# Editing a minibinder against a HicB family antitoxin

The target was a type II toxin-antitoxin system HicB family antitoxin from Rhodobacterales.

Target sequence: MLHYPAIVFPADANGLIGVAVPDLLINASGETEYAALADAASIVEELLATLARDGEAFPEPSPSDEVELGNGVLAILSVCHGQAGAHDNETGPMEA

Starting binder sequence: SRPRRRRMIFRLPLPIDGERRRVNILMVKEGDDLLISVEIERPGGIERLVSLADELSPEIREILRLAAENANNFRYSLERFR

Computed backbone of the complex, before any changes:
Amino acid sequence: MLHYPAIVFPADANGLIGVAVPDLLINASGETEYAALADAASIVEELLATLARDGEAFPEPSPSDEVELGNGVLAILSVCHGQAGAHDNETGPMEA
Amino acid sequence: SRPRRRRMIFRLPLPIDGERRRVNILMVKEGDDLLISVEIERPGGIERLVSLADELSPEIREILRLAAENANNFRYSLERFR
């Protein structure tokens, strides 16, 4: 399980809440904080799956105190990659 | 020693054709090149647009303008993408 610092921005006049995950340079949004964070988690999971498939290392999470928040609030975005499936069944099918 | 590649992803609803449509924006920077890819979810499927930043299409330019107006994290993230 990986823990990336995220920034939750206040809703603007249009009611949209933005989320940024600076270590991964991903940006999500939603009409609530929960929806925005769920959207961010979905994007992160897709990105990490792509990196893993390509054999690339995952960017290291920054210490939370090194993240500039601006007018946002810190949140921790926890994502699991390969935790259940890859661990228990390394290959699934043994395709050549 | 591969070229350094950086990616930035925006996913947000944008007002397109009077509807809030899911848009995915991917910016890929490699050396001096910046590629911008946009996917727009429409009733008939996903519309995909691609442009180099130095030859930015009018459609992608408008999408980026809408994102800047509708996403309060836009400026923050662009400053970090430099």
């Amino acid at each position: 399980m990986l823990h990336y610092p995220a920034i939750v921005f206040p809703a603007d006049a249009n009611g949209l809440i933005g989320v940024a995950v600076p270590d991964l340079l991903i940006n999500a949004s939603g009409e609530t904080e929960y929806a925005a964070l769920a959207d961010a988690a979905s994007i992160v999971e897709e990105l990490l799956a792509t990196l893993a498939r390509d054999g690339e290392a995952f960017p290291e999470p920054s210490p939370s105190d090194e993240v500039e928040l601006g007018n946002g609030v810190l949140a921790i975005l926890s994502v699991c990659h390969g935790q259940a499936g890859a661990h228990d069944n390394e290959t699934g099918p043994m395709e050549a | 020693s591969r070229p350094r590649r950086r990616r930035m992803i925006f996913r947000l609803p944008l007002p397109i054709d009077g509807e809030r449509r899911r848009v995915n924006i991917l910016m890929v920077k490699e050396g001096d090149d910046l590629l911008i890819s946009v996917e727009i979810e429409r009733p008939g499927g996903i519309e995909r647009l691609v442009s180099l930043a130095d030859e930015l299409s009018p459609e992608i330019r408008e999408i980026l303008r809408l994102a800047a107006e509708n996403a309060n994290n836009f400026r923050y993230s662009l400053e970090r993408f430099r």

All structures and binding effects described here were computed, and none was measured.

## Trial 1: R11->V and R80->W

R11->V with R80->W was predicted to weaken binding greatly relative to the starting design, the first parent. Binder R11, on strand 1, had paired its backbone with target N27, formed salt bridges with target D39 and E46, and rested against target I43. Binder R80 had no steady partner. The variant could not be placed reliably. Losing the salt bridges may have hurt this parent, but the edits were not separated.

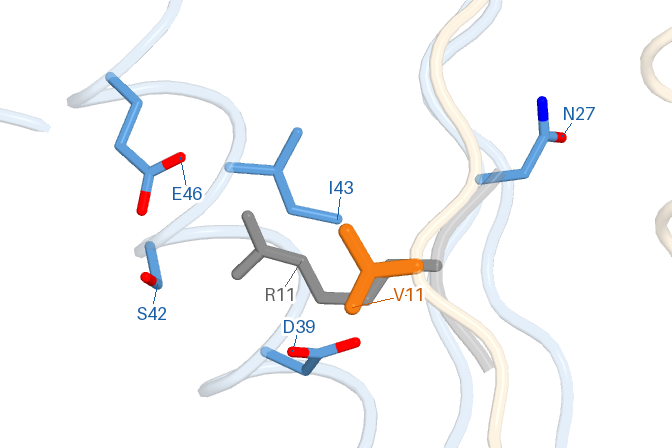
R11->V laid onto the parent's pose, with the old side chain gray, the new one orange, and target N27, D39, S42, I43 and E46 blue. Dashes in these pictures mark polar contacts in a single prediction; a bond that most other predictions lack is treated as absent in the text.

## Trial 2: R20->K

R20->K scored about level with the parent and was not kept. On binder strand 2, the arginine had only grazed target L16 and E31, and the lysine made no lasting contact. Exchanging positive side chains at such a marginal site probably changed little.

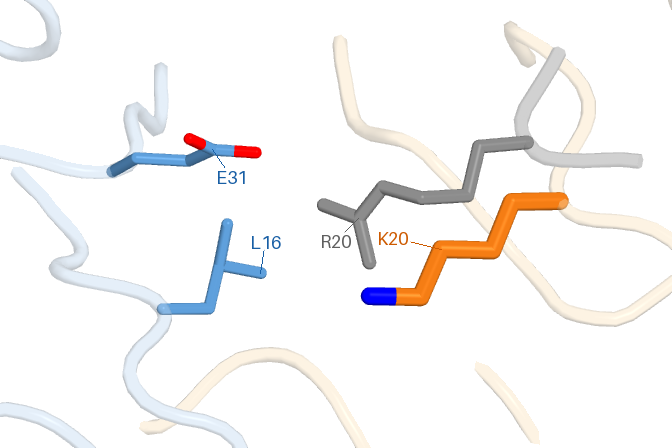
R20->K beside target L16 and E31.

## Trial 3: R6->D, F10->Y and R11->A

With R6->D, F10->Y and R11->A, the design was far less likely to bind, by the model, and the parent stayed. All three sat on binder strand 1, where R6 had brushed target L25, F10 had lain against target N27, and R11 had reached target D39 and E46. No dependable complex emerged, so the charge reversal, added hydroxyl and lost salt bridges could not be weighed separately.

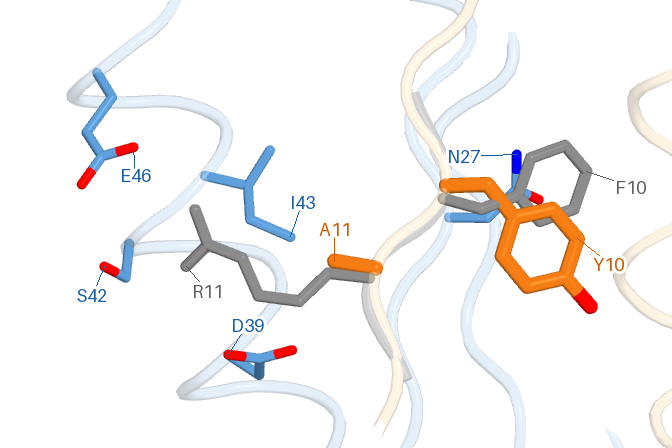
R11->A and F10->Y with target N27, D39, S42, I43 and E46.

## Trial 4: R11->M

R11->M alone was expected to give a weaker binder and was dropped. Methionine offered a long, flexible chain but no charge to pair with target D39 and E46. Its placement was uncertain, though the result suggested that the starting interface drew some support from those salt bridges.

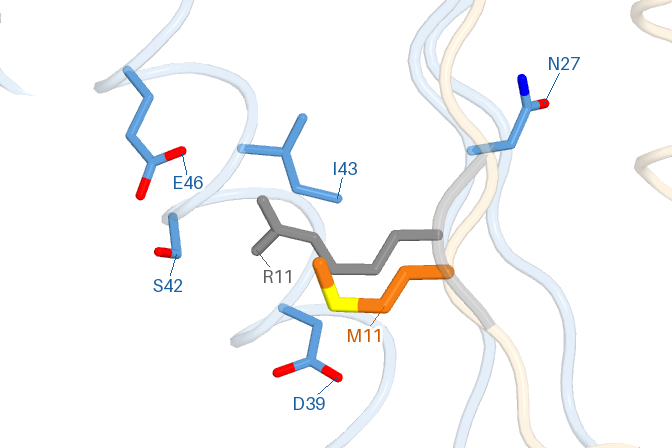
R11->M near target N27, D39, S42, I43 and E46.

## Trial 5: R11->Y

R11->Y scored far below the parent and was discarded. A bulky, neutral ring replaced the arginine that had bridged to target D39 and E46, and the model settled on no clear binding arrangement. Lost charge pairing was again a plausible cost in this parent, perhaps compounded by the ring's shape.

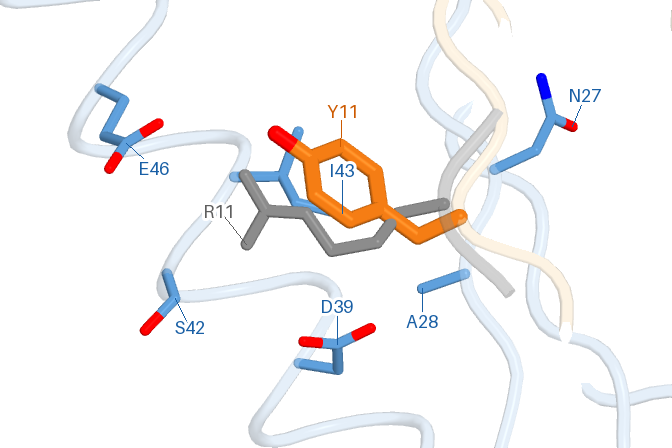
R11->Y among target N27, A28, D39, S42, I43 and E46.

## Trial 6: R6->Y and R20->I

Together, R6->Y and R20->I were predicted to weaken binding, and neither was kept. Binder R6 had only skimmed target L25, as binder R20 had target L16 and E31. The variant had less positive charge and no trustworthy pose, but such faint contacts did not explain the decline.

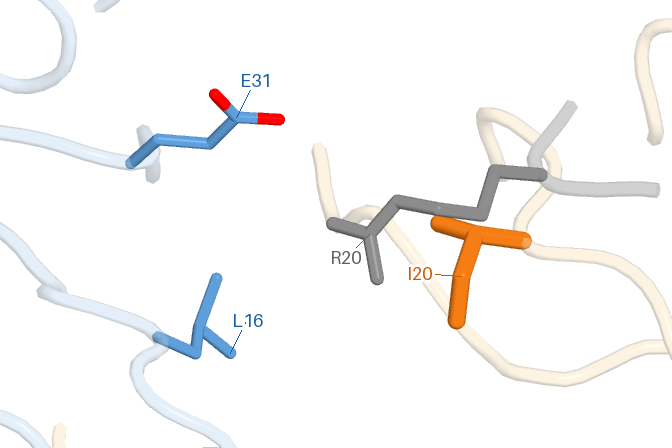
R20->I next to target L16 and E31.

## Trial 7: I9->R, N72->E and S77->A

The design carrying I9->R, N72->E and S77->A was expected to be a much weaker binder and was set aside. Binder I9 had paired its backbone with target L25 and N27 while nestling against target I26 and I43. On binder helix 2, N72 had touched target F9 and hydrogen-bonded to the backbone of target P10, and S77 had hydrogen-bonded to target N27.

The new contacts could not be modelled reliably. Placing a charge against hydrophobic residues and removing the serine hydroxyl were both possible costs, though neither was isolated.

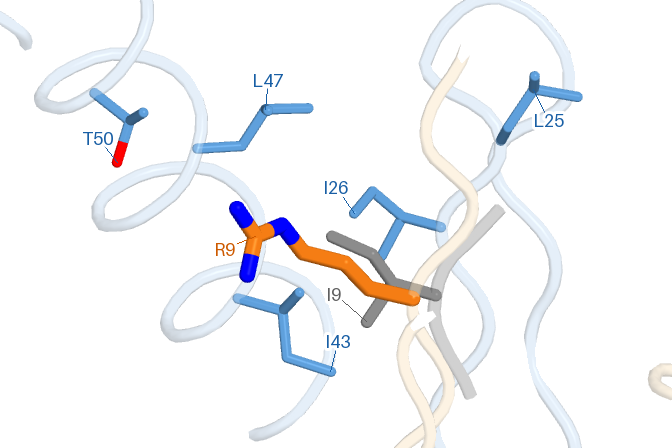
I9->R with target L25, I26, I43, L47 and T50.

## Trial 8: N73->I

N73->I was predicted to strengthen binding greatly, and this design became the parent. On binder helix 2, the asparagine had sat against target F9, G18 and V19, with a hydrogen bond to the V19 backbone. Isoleucine gave up that bond, kept the packing and extended it to target A20 and N27. This largely nonpolar patch apparently suited a hydrophobic side chain better than an amide.

Nearby, the backbones of binder N70 and N72 gained hydrogen bonds to target N14 and D12, respectively. Binder N72 shifted its packing from target F9 to D12, and binder Y76 lost contact with target I7 and A20.

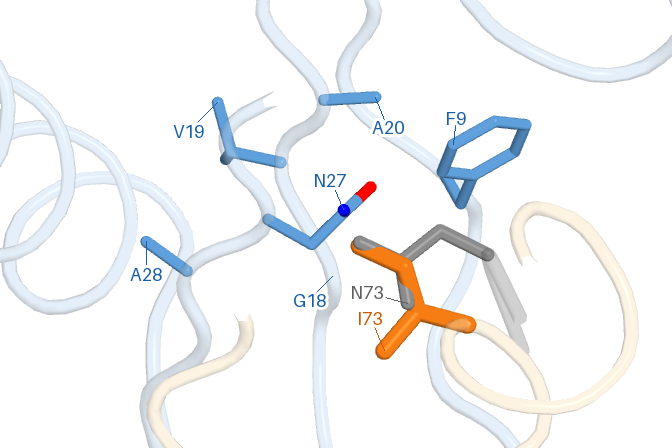
N73->I against target F9, G18, V19, A20, N27 and A28.

## Trial 9: R11->A, N24->L and N70->S

The combination of R11->A, N24->L and N70->S scored far below the new parent and was dropped. Binder A11 paired its backbone with target N27 and S29 and touched target A28, but lost arginine's contacts with target D39, E46 and I43. Binder L24 reached target I43 instead, and binder S70 kept the backbone bond to target N14. Binder N72 also let go of target D12. These losses may have outweighed the gains, but no single edit could be blamed.

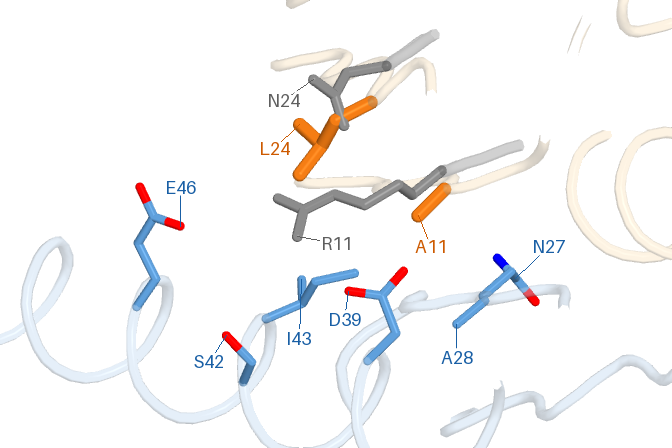
R11->A and N24->L with target N27, A28, D39, S42, I43 and E46.

## Trial 10: P13->L

P13->L made the design far less likely to bind, by the model, so the parent stood. On binder strand 1, leucine preserved proline's contact with target L16 and added a backbone hydrogen bond to target S29. Binder R20 also gained contacts with target N14 and L16. However, binder N70 and N72 lost their bonds to target N14 and D12. In this parent, a closer fit along the strand may have come at the helices' expense.

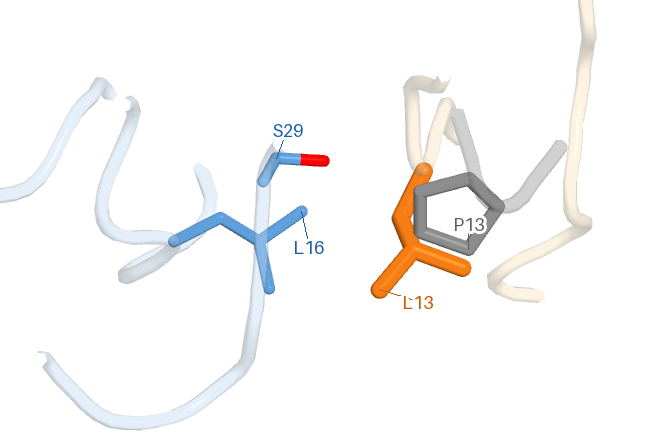
P13->L beside target L16 and S29.

## Trial 11: R11->A, M27->F and N72->Q

With R11->A, M27->F and N72->Q, the design was expected to be a stronger binder, and all three edits were carried forward. Binder A11 retained backbone bonds to target N27 and S29 while giving up the salt bridges and the packing against target I43. Binder position 27, on strand 2, had no steady target contact before or after, and binder Q72 held target D12 just as asparagine had.

The contacts did not explain the gain or assign it to one edit. The salt bridges were evidently dispensable in this combination.

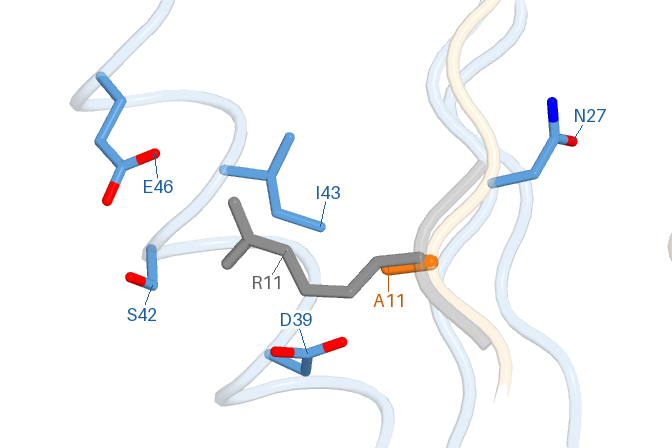
R11->A near target N27, D39, S42, I43 and E46.

## Trial 12: I9->M, A71->S and Y76->N

I9->M, A71->S and Y76->N were predicted to weaken binding sharply and were not retained. Binder I9 had rested on target I26 within the paired strand, binder A71 had grazed target D12 and L16 from a loop, and binder Y76 had leaned on target F9. The variant found no convincing pose. Losing the branched side chain or the aromatic ring may have loosened hydrophobic packing.

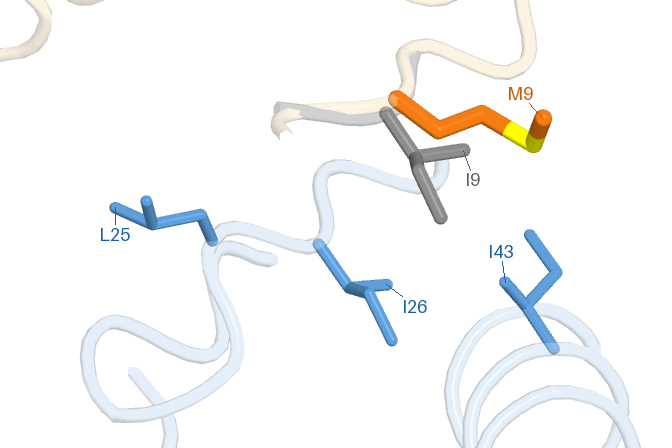
I9->M laid onto the parent's pose, with target L25, I26 and I43.

## Trial 13: R7->N, L12->Q and R22->M

After R7->N, L12->Q and R22->M, the design scored far below the parent and was discarded. Binder R7 had lightly touched target L24, L25, L47 and L51, and binder L12 had brushed target S29. Binder R22 had formed a salt bridge with target D39, which methionine could not replace. That loss was one possible cause, but the new complex was too uncertain to interpret.

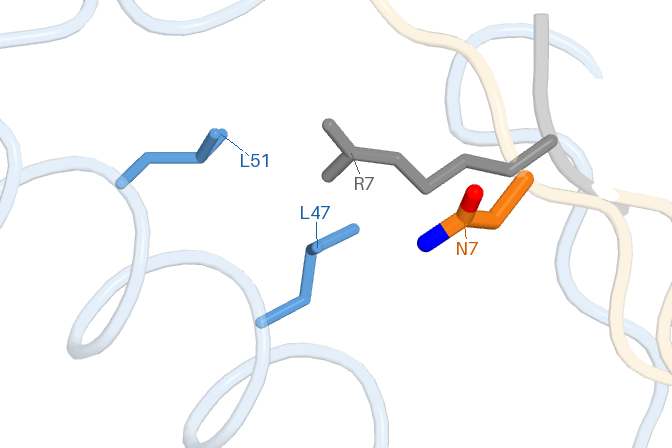
R7->N beside target L47 and L51.

## Trial 14: P13->I

By the model, P13->I left the design less likely to bind, and the parent was unchanged. Isoleucine still met target L16. Binder A11 gained backbone pairing with target S29 and contact with target A28, while binder R20 gained a salt bridge to target E31. As with leucine, though, the backbone bonds from binder positions 70 and 72 to target N14 and D12 disappeared, suggesting a trade that did not pay in this setting.

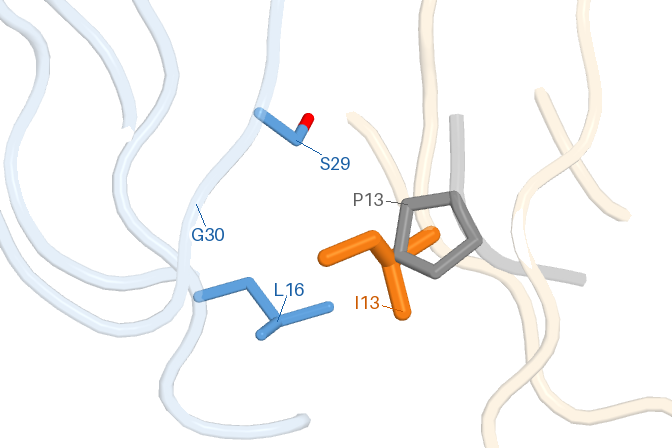
P13->I with target L16, S29 and G30.

## Trial 15: A11->R, R42->Y and I73->P

A much weaker binder was expected from A11->R, R42->Y and I73->P, and none was kept. Binder R11 recovered its salt bridges to target D39 and E46, while binder position 42, on strand 3, still had no steady partner. Binder P73 lost isoleucine's packing against target V19 and A20, and the neighboring bonds to target N14 and D12 vanished. Proline covered less of the patch and may have strained helix 2, although its effect was not isolated.

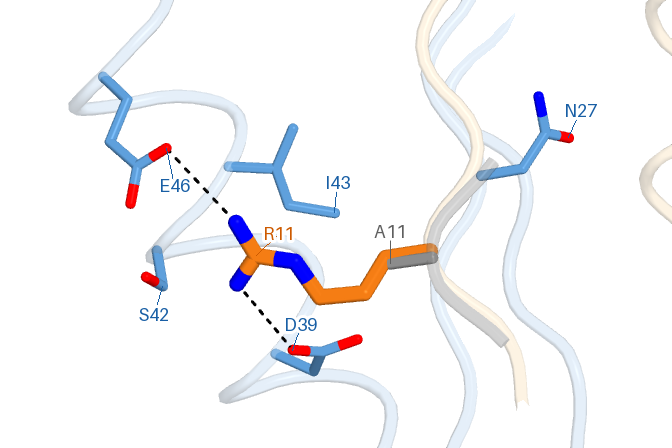
A11->R facing target N27, D39, S42, I43 and E46.

## Trial 16: L12->I, R20->K and R22->K

The variant with L12->I, R20->K and R22->K scored below the parent and was dropped. Binder I12 remained peripheral, K20 lost a faint contact with target L16, and K22 only brushed target D39, where arginine had made a salt bridge. Binder I73 also slipped off target A20. Lysine's shorter reach may have mattered even though the charge was conserved.

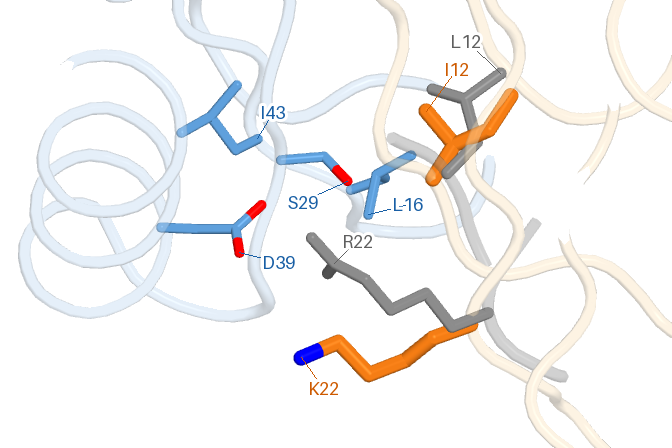
R22->K and L12->I with target L16, S29, D39 and I43.

## Trial 17: P13->I and I73->V

P13->I combined with I73->V was predicted to strengthen binding, and the pair entered the parent. Binder I13 lay against target G30 as well as L16 and made a backbone hydrogen bond to target S29. Binder V73 kept all of isoleucine's packing partners. Binder A11 paired with the backbone of target S29 and binder R20 engaged target N14 and L16, although binder N70 and Q72 again lost their backbone bonds.

P13->I alone had scored below the same parent, so I73->V made the difference in that background. The smaller valine may have let helix and strand settle together, but it was never tried alone.

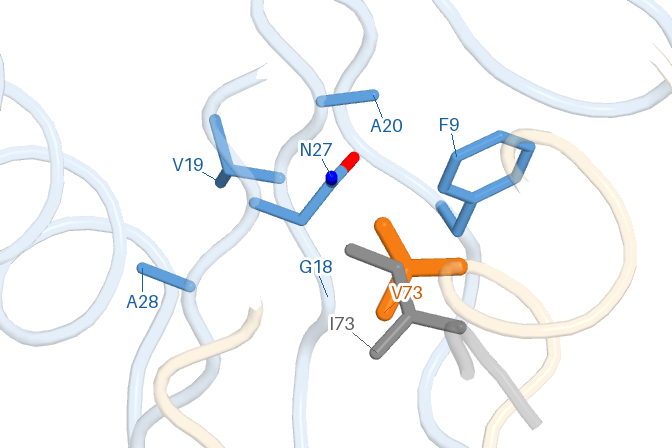
I73->V against target F9, G18, V19, A20, N27 and A28.

## Trial 18: N70->K, Y76->S and S77->H

N70->K, Y76->S and S77->H made the design far less likely to bind, by the model, and were rejected. Binder N70 and S77 had hydrogen-bonded to target N14 and N27, respectively. Binder Y76 had covered target I7, F9, A20 and E68 and bonded to the E68 backbone.

The variant adopted a different pose, in which binder K70 grazed target M1, binder S76 had no steady partner, and binder H77 met target S64 and I76. Removing the ring while changing both polar residues probably undermined the original site.

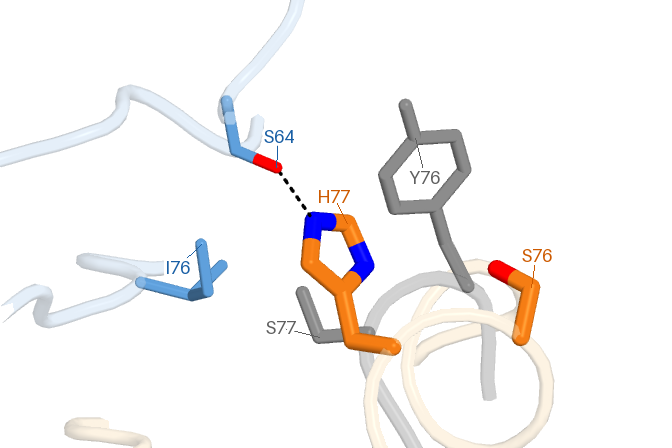
Y76->S and S77->H, with the parent laid onto the new pose, near target S64 and I76.

## The final design and what the predictions favor

The best design came from trial 17 and scored far above the start, with a confidently predicted interface. It carried R11->A, P13->I, M27->F, N72->Q and N73->V, the last by way of isoleucine.

Final binder sequence: SRPRRRRMIFALILPIDGERRRVNILFVKEGDDLLISVEIERPGGIERLVSLADELSPEIREILRLAAENAQVFRYSLERFR

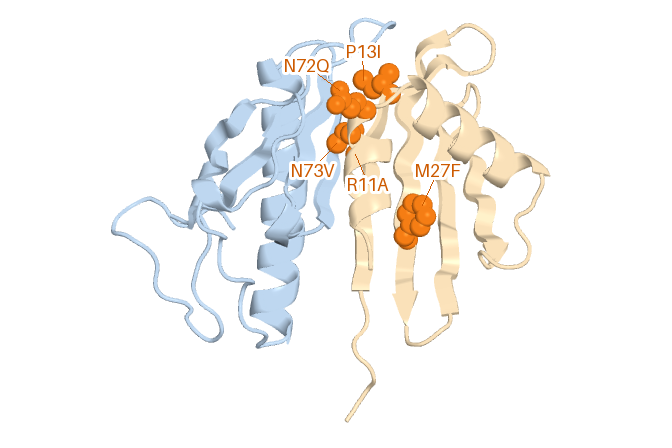
The whole final complex, with the target pale blue, the binder pale orange, and side chains that differ from the start as orange spheres.

The predictions favored a binder strand pairing its backbone with target L25, N27 and S29 through positions 9 and 11. Hydrophobic side chains lined it: binder M8 on target L25, I9 on target I43, F10 on target N27, and I13 on target L16 and G30. Context mattered, since binder A11 was favored only alongside F27 and Q72, and I13 only alongside V73.

On helix 2, the clearest preference was for a branched hydrophobic residue at binder position 73, covering target F9, G18, V19, A20 and N27. The favored design also kept an aromatic Y76 over target I7, F9 and A20, and a small, polar S77 bonded to target N27. Around these, binder F81 met target L25, and binder R20 and R80 formed salt bridges with target E31 and E68.

The predictions argued against a charge at binder position 9, proline at 73, small polar residues at 76 and replacing R22, although each was tried only with other edits. They also cautioned against judging an edit by a gained hydrogen bond or salt bridge, because what they appeared to favor was strand and helix fitting the target together.